Antibody variants against an Aeromonas caviae tetratricopeptide repeat protein

Target sequence: GQDEHKAVTWYRAAAEQGFAAAQFHLGVMYTKGQGVAKDYSQAVAWSRLAAEQGHVQAQYFLGWMYTNGL

Starting Fv, with heavy (HC) and light (LC) chains each numbered sequentially: VH: EVQLVQSGAEVKKPGASVKVSCKASGYTFTHHYMHWVRQAPGQGLEWIGGILPRDGSTIYRRKFQGRVTMTADTSTSTVYMELSSLRSEDTAVYYCAREHLFKFDYWGQGTLVTVSS VL: DVQVTQSPSSLSASVGDRVTITCRSSQSLDDDGGITFISWYLHKPGKAPQLLIYDASDRASGVPDRFSGSGSGTDFTLTISSLQPEDFATYYCMQMNMKSITFGQGTKVEIK

The two are predicted to dock like this:
Amino acid sequence: GQDEHKAVTWYRAAAEQGFAAAQFHLGVMYTKGQGVAKDYSQAVAWSRLAAEQGHVQAQYFLGWMYTNGL
Amino acid sequence: EVQLVQSGAEVKKPGASVKVSCKASGYTFTHHYMHWVRQAPGQGLEWIGGILPRDGSTIYRRKFQGRVTMTADTSTSTVYMELSSLRSEDTAVYYCAREHLFKFDYWGQGTLVTVSS
Amino acid sequence: DVQVTQSPSSLSASVGDRVTITCRSSQSLDDDGGITFISWYLHKPGKAPQLLIYDASDRASGVPDRFSGSGSGTDFTLTISSLQPEDFATYYCMQMNMKSITFGQGTKVEIK
Repeated sequence: GQDEHKAVTWYRAAAEQGFAAAQFHLGVMYTKGQGVAKDYSQAVAWSRLAAEQGHVQAQYFLGWMYTNGL
Repeated sequence: EVQLVQSGAEVKKPGASVKVSCKASGYTFTHHYMHWVRQAPGQGLEWIGGILPRDGSTIYRRKFQGRVTMTADTSTSTVYMELSSLRSEDTAVYYCAREHLFKFDYWGQGTLVTVSS
Repeated sequence: DVQVTQSPSSLSASVGDRVTITCRSSQSLDDDGGITFISWYLHKPGKAPQLLIYDASDRASGVPDRFSGSGSGTDFTLTISSLQPEDFATYYCMQMNMKSITFGQGTKVEIK
């Protein structure tokens, strides 16, 4: 909905500044189509950025995506 | 076309073990978890665990830890589930199911396992 | 462990009725940033379960548009807008996270 669209805007701004938690959340939003159309390539890309910074949940999620054909 | 074909029905006595197979075709076998789910008479669906054929890694529901063993044979694209120390409450139809994009999109036809004295 | 409770456990309905089934998780789904997925399955005696809805609201291929899903957080709903004779079955929601799979106890939809 509109609230999800506003949330994506804020998470994208923070993710672009390099904040790992925001990168992780943005990856989840692309996986589920929350505020953006589903896009598994973007989900993997943002999750990888967070994982490379040591974000533990992003590392787990990235692994899980790879075992689901992504 | 993705297909999951399971072995035939089994009748076992309490204390025995049963090994059910699930042969997969129509997709890249090694790249997806295969799960096992059962339904006892009059009961709902119950998840048992899953295996990733690529490396044999498993996740078991805590209730079954120590009694269940899952293996995969990549040369035949077949997953096996072995349940030991059988009791009457293990009587159920056992299904294999493929995990793809965070859901179970294909299921085997089911294998009835009956445990009786 | 997460508990998933469906409501109602059973219902009686006629062809053409609108049917609503709810699914509720007993635990917070994202306390530590964990990720969960909700899907719905139809199950008839003697047949394998069939995927209906994934990602809470997306219909699987070949599933008629009378089936819809909605919800977020801990509360999710499956709706059948106009019940057909082939829809009398037991319906299950399933919650998936990285470490576990949990099915609701099922909702049996019976002919009135």

All structures and outcomes here are computed rather than measured, so real binding may differ.

1. Q: HC Arg54 grazes target Thr67. What does HC Arg54Lys do?
A: The calculation sees essentially no difference, and the starting design is kept. The lysine has no lasting target contact, suggesting that the original touch matters little.

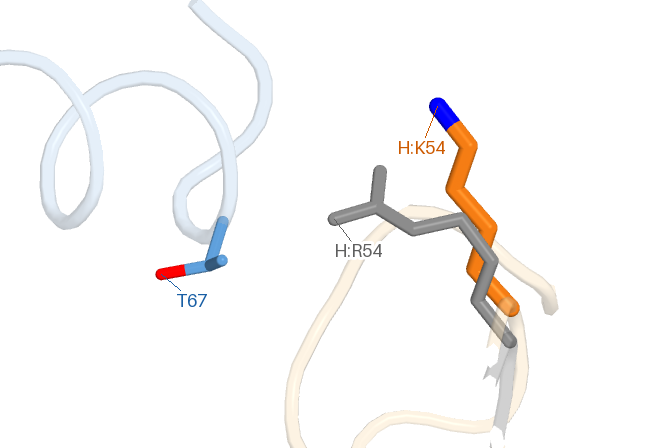
HC Arg54Lys near target Thr67, with the old side chain gray, the new one orange and target residues blue. The close-ups each come from a single predicted structure, whose polar contacts are dashed; a bond that most other predictions lack is treated as absent in the text.

2. Q: LC Asp55 forms a salt bridge with target Lys38, and LC Met98 rests on target Tyr60 and Trp64. How does LC Asp55Lys + LC Met98Phe fare?
A: It is strongly disfavored by the calculation. No reliable pose emerges. Charge repulsion at target Lys38 or crowding by the rigid phenylalanine could be responsible.

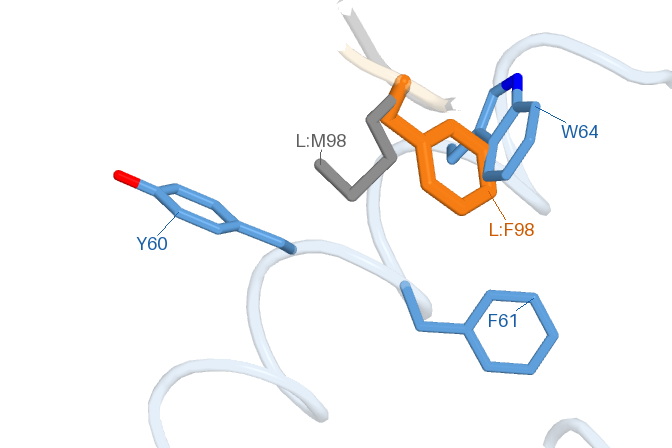
LC Met98Phe laid onto the earlier design's pose, with target Tyr60, Phe61 and Trp64.

3. Q: HC His32 brushes target Thr67. What follows from HC His32Leu?
A: It is predicted to boost binding greatly and becomes the best design so far. Leucine packs against target Asn68, so its nonpolar side chain probably fits this helix end more closely.

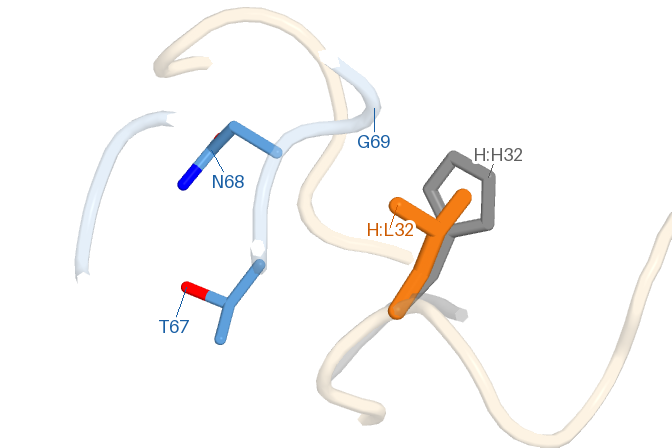
HC His32Leu with target Thr67, Asn68 and Gly69.

4. Q: HC Leu32 lies against target Asn68, and LC Asp55 pairs with target Lys38. What about HC Leu32Lys + LC Asp55Gln?
A: The calculation disfavors this candidate. The lysine only skims target residues 67–69, while the glutamine trades the salt bridge for hydrogen bonds to target Lys38 and Tyr40. HC His100 gains a hydrogen bond to the target Asn68 backbone, but HC Phe102 loses target Phe61. Lost packing may outweigh the new bonds.

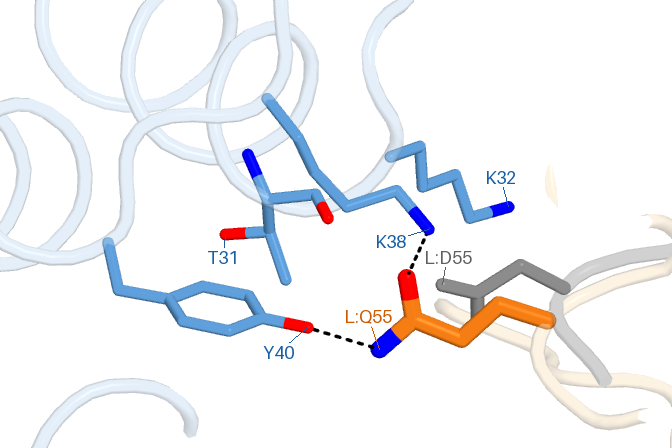
LC Asp55Gln with target Thr31, Lys32, Lys38 and Tyr40.

5. Q: HC Leu32 contacts target Asn68, and LC Asn97 just reaches target Trp64. What does HC Leu32His + LC Asn97Asp do?
A: It is predicted to diminish binding sharply. Both new residues meet the target only lightly. Undoing the substitution from candidate 3 could explain the drop, leaving the aspartate's effect unknown.

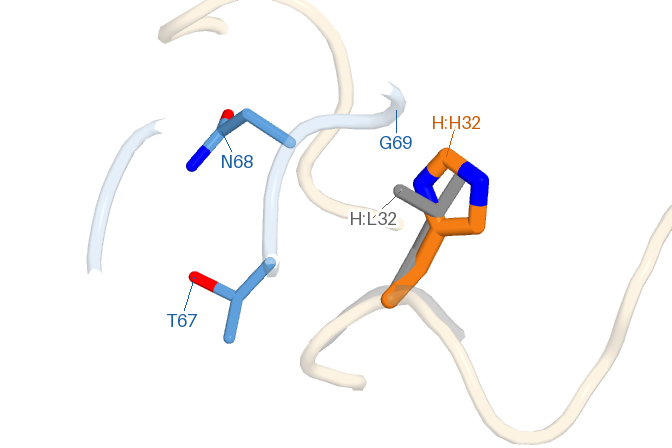
HC Leu32His with target Thr67, Asn68 and Gly69.

6. Q: HC Glu99 hydrogen-bonds to target Trp64 and Asn68, and LC Asn97 grazes that tryptophan. How does HC Glu99Gln + LC Asn97Ser compare?
A: The calculation heavily disfavors it, and the binder cannot be placed with confidence. Glutamine replaces a charged hydrogen-bond acceptor with a neutral amide, which may weaken those bonds, though the serine could also contribute.

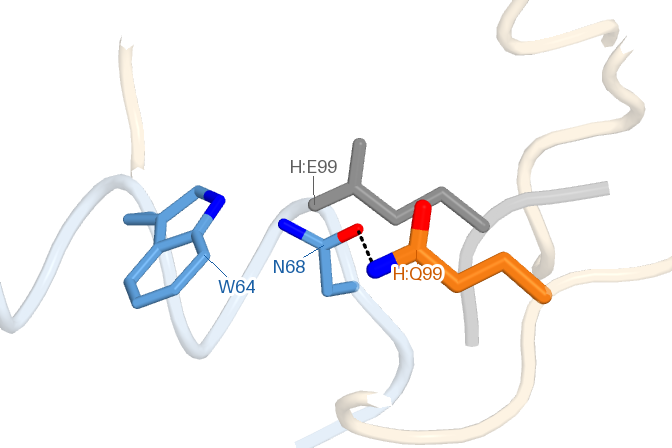
HC Glu99Gln with target Trp64 and Asn68.

7. Q: HC Leu101 contacts target Tyr40 and Leu70, with backbone hydrogen bonds to Asn68. LC Ile35 covers target Phe24, Val28, Phe61 and Trp64. What comes of HC Leu101His + LC Ile35Val?
A: The pair is favored by the calculation, and both substitutions carry forward. Histidine keeps the leucine's contacts, and the shorter valine gives up only target Trp64. These contacts do not explain the gain.

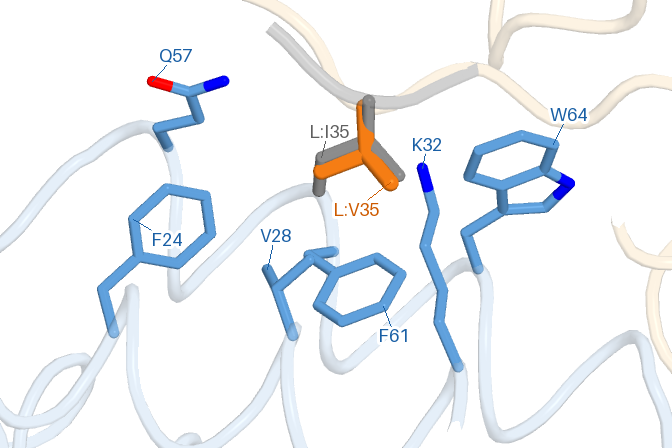
LC Ile35Val with target Phe24, Val28, Lys32, Gln57, Phe61 and Trp64.

8. Q: HC Phe102 nestles among target Thr31, Phe61, Trp64, Met65, Asn68 and Leu70, while LC Gly34 has no stable contact. What about HC Phe102Leu + LC Gly34Arg?
A: Binding is predicted to diminish greatly, and no dependable pose results. Leucine may underfill the ring's site, or arginine may disturb its own loop.

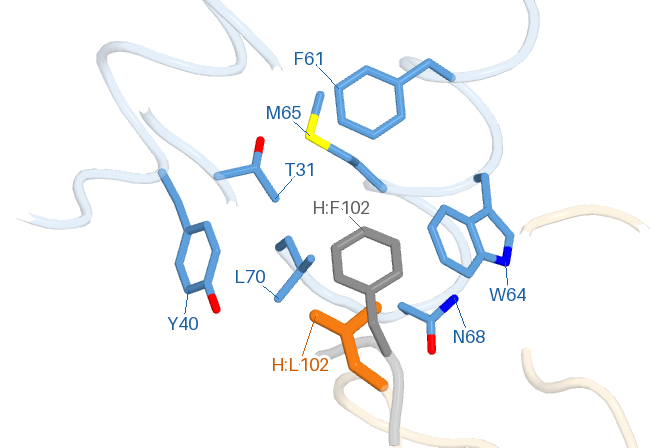
HC Phe102Leu with target Thr31, Tyr40, Phe61, Trp64, Met65, Asn68 and Leu70.

9. Q: HC Phe102 occupies that same largely nonpolar site. What does HC Phe102Met do alone?
A: It is strongly disfavored by the calculation. Methionine retains target Trp64, Met65 and Asn68 but loses Thr31, Phe61 and Leu70. A flexible chain apparently cannot cover the site as a broad, flat ring does.

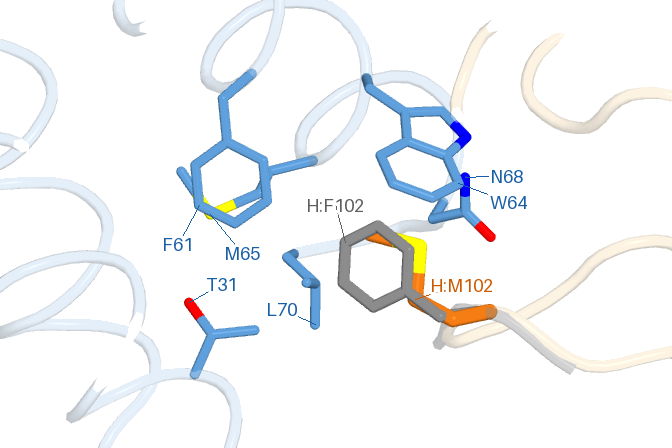
HC Phe102Met with target Thr31, Phe61, Trp64, Met65, Asn68 and Leu70.

10. Q: HC His101 leans on target Tyr40 and Leu70, and LC Asp32 skims target Gln57 and Tyr60. How does HC His101Ala + LC Asp32Pro fare?
A: This candidate is predicted to diminish binding. Alanine keeps the backbone bonds to target Asn68 but loses the side-chain packing, and proline brushes only target Gln57. The missing bulk or a stiffened loop may account for it.

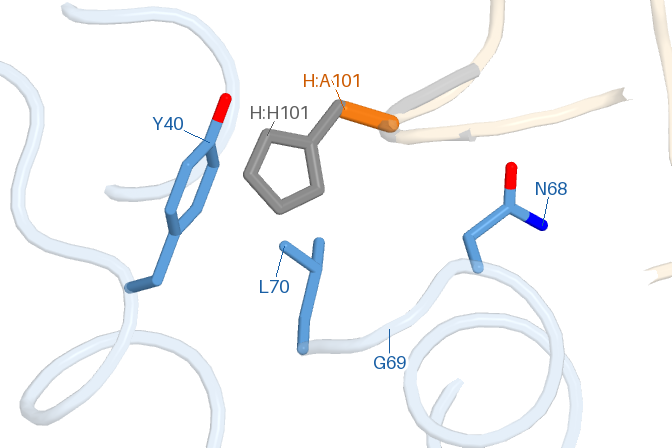
HC His101Ala with target Tyr40, Asn68, Gly69 and Leu70.

11. Q: LC Asp55 pairs with target Lys38, and LC Met96 rests on target Trp64. What follows from LC Asp55Glu + LC Met96Arg?
A: The calculation disfavors it by a wide margin. Glutamate keeps the salt bridge and adds a hydrogen bond to target Tyr40, and arginine still meets target Trp64. However, nearby packing shifts, and HC Glu99 loses its hydrogen bonds to target Trp64 and Asn68. A positive charge beside the tryptophan plausibly upsets that network.

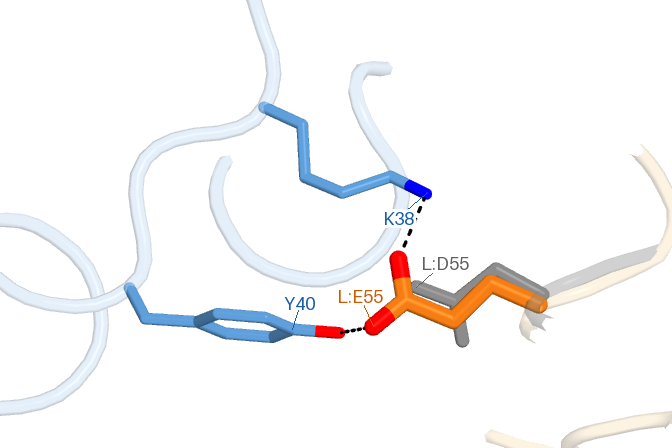
LC Asp55Glu with target Lys38 and Tyr40, the old binder laid onto the new pose.

12. Q: The LC Thr36 backbone hydrogen-bonds to target Lys32, and LC Phe37 spans target Thr31, Lys32, Phe61 and Trp64. What does LC Thr36Leu + LC Phe37Leu do?
A: It is predicted to diminish binding steeply. The backbone bond survives, but LC Leu37 misses target Thr31 and Phe61. Losing the ring is a likely cause, though it is not tested alone.

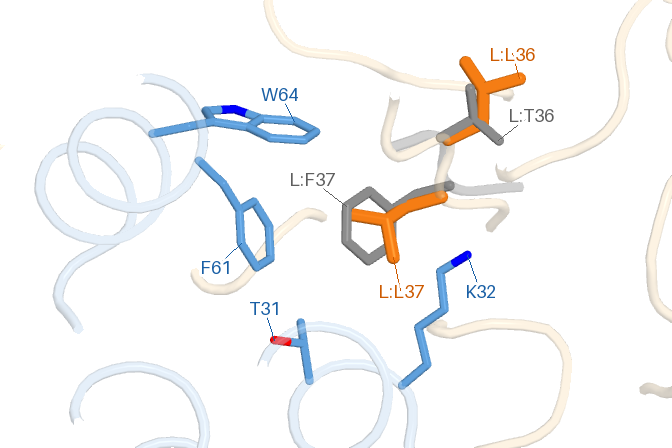
LC Thr36Leu + LC Phe37Leu with target Thr31, Lys32, Phe61 and Trp64.

13. Q: Neither HC Ser57 nor LC Gly34 consistently touches the target. What about HC Ser57Arg + LC Gly34Ile?
A: Predicted to boost binding, this becomes the best design so far. Neither new residue holds a contact, but LC Asp30 gains a salt bridge with target Lys32. The benefit may be indirect, perhaps through loop shape.

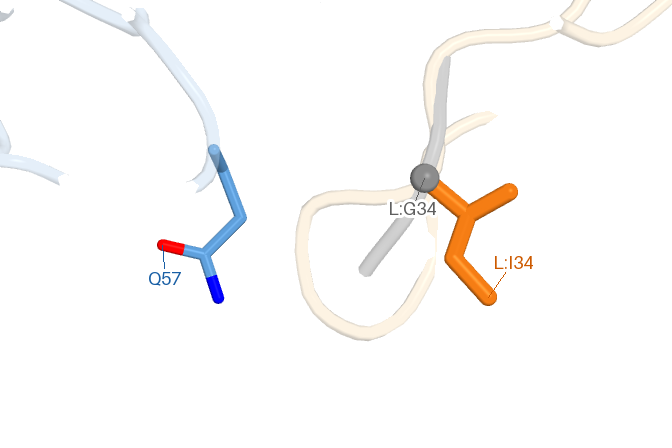
LC Gly34Ile with target Gln57.

14. Q: LC Asp55 has its salt bridge with target Lys38. How does LC Asp55Ser compare?
A: Predicted binding is about unchanged, and the aspartate stays. Serine only grazes target Lys32 and Lys38. The bridge seems dispensable, possibly because LC Asp58 also pairs with target Lys38.

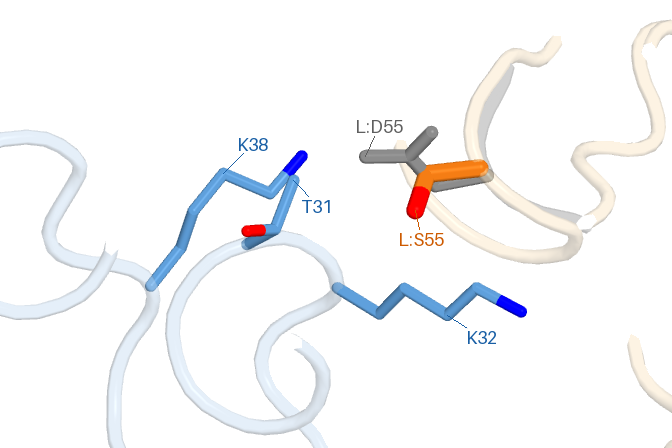
LC Asp55Ser with target Thr31, Lys32 and Lys38.

15. Q: With LC Asp55 paired to target Lys38 and LC Asn97 brushing target Trp64, what comes of LC Asp55Glu + LC Asn97Thr?
A: It is disfavored by the calculation. Both contacts persist and LC Val35 reaches target Trp64, but LC Asp30 loses its salt bridge with target Lys32, which may explain the decline.

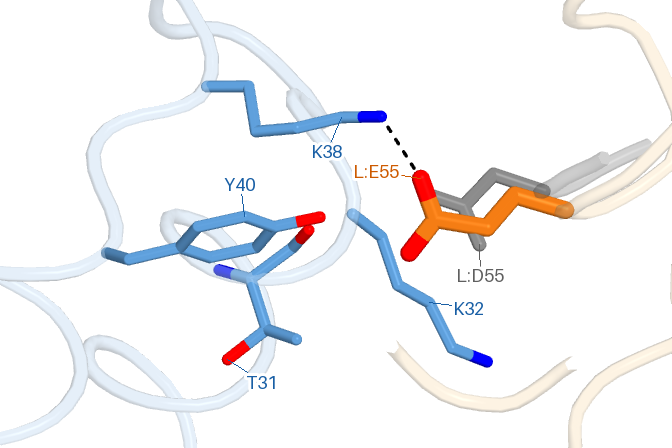
LC Asp55Glu with target Thr31, Lys32, Lys38 and Tyr40.

The overall best is candidate 13, carrying HC His32Leu + HC Ser57Arg + HC Leu101His + LC Gly34Ile + LC Ile35Val. The calculation strongly favors it over the start and models its interface confidently.

Final sequence: VH: EVQLVQSGAEVKKPGASVKVSCKASGYTFTHLYMHWVRQAPGQGLEWIGGILPRDGRTIYRRKFQGRVTMTADTSTSTVYMELSSLRSEDTAVYYCAREHHFKFDYWGQGTLVTVSS VL: DVQVTQSPSSLSASVGDRVTITCRSSQSLDDDGIVTFISWYLHKPGKAPQLLIYDASDRASGVPDRFSGSGSGTDFTLTISSLQPEDFATYYCMQMNMKSITFGQGTKVEIK

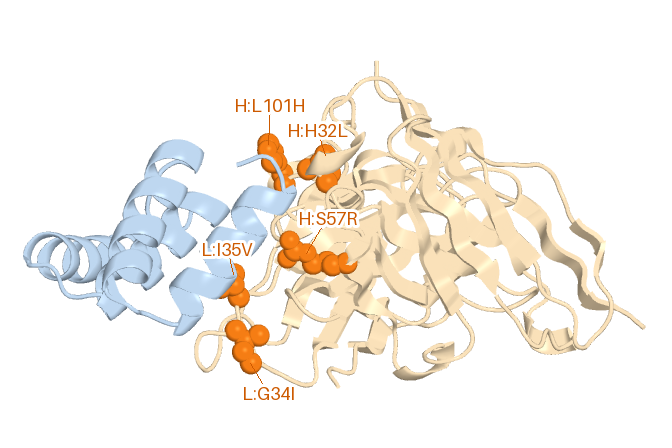
The final complex, with the target pale blue, the binder pale orange and side chains that differ from the start as orange spheres.

Q: What does this target want from a binder?
A: The predictions favor aromatic and nonpolar packing around target Phe61, Trp64 and Asn68. Single substitutions give the clearest support to phenylalanine at HC 102 and leucine at HC 32. Paired substitutions suggest keeping a ring at LC 37, methionines at LC 96 and 98, a branched nonpolar residue at LC 35, and enough bulk at HC 101 to reach target Tyr40 and Leu70.

Among polar contacts, the predictions appear to favor HC Glu99 bonding to target Trp64 and Asn68, and LC Asp30 pairing with target Lys32. Acidic residues face target Lys38, although LC 55 tolerates serine. The results argue against replacing either phenylalanine with an aliphatic side chain and, less certainly, against neutralizing HC Glu99 or placing positive charges at HC 32, LC 55 or LC 96.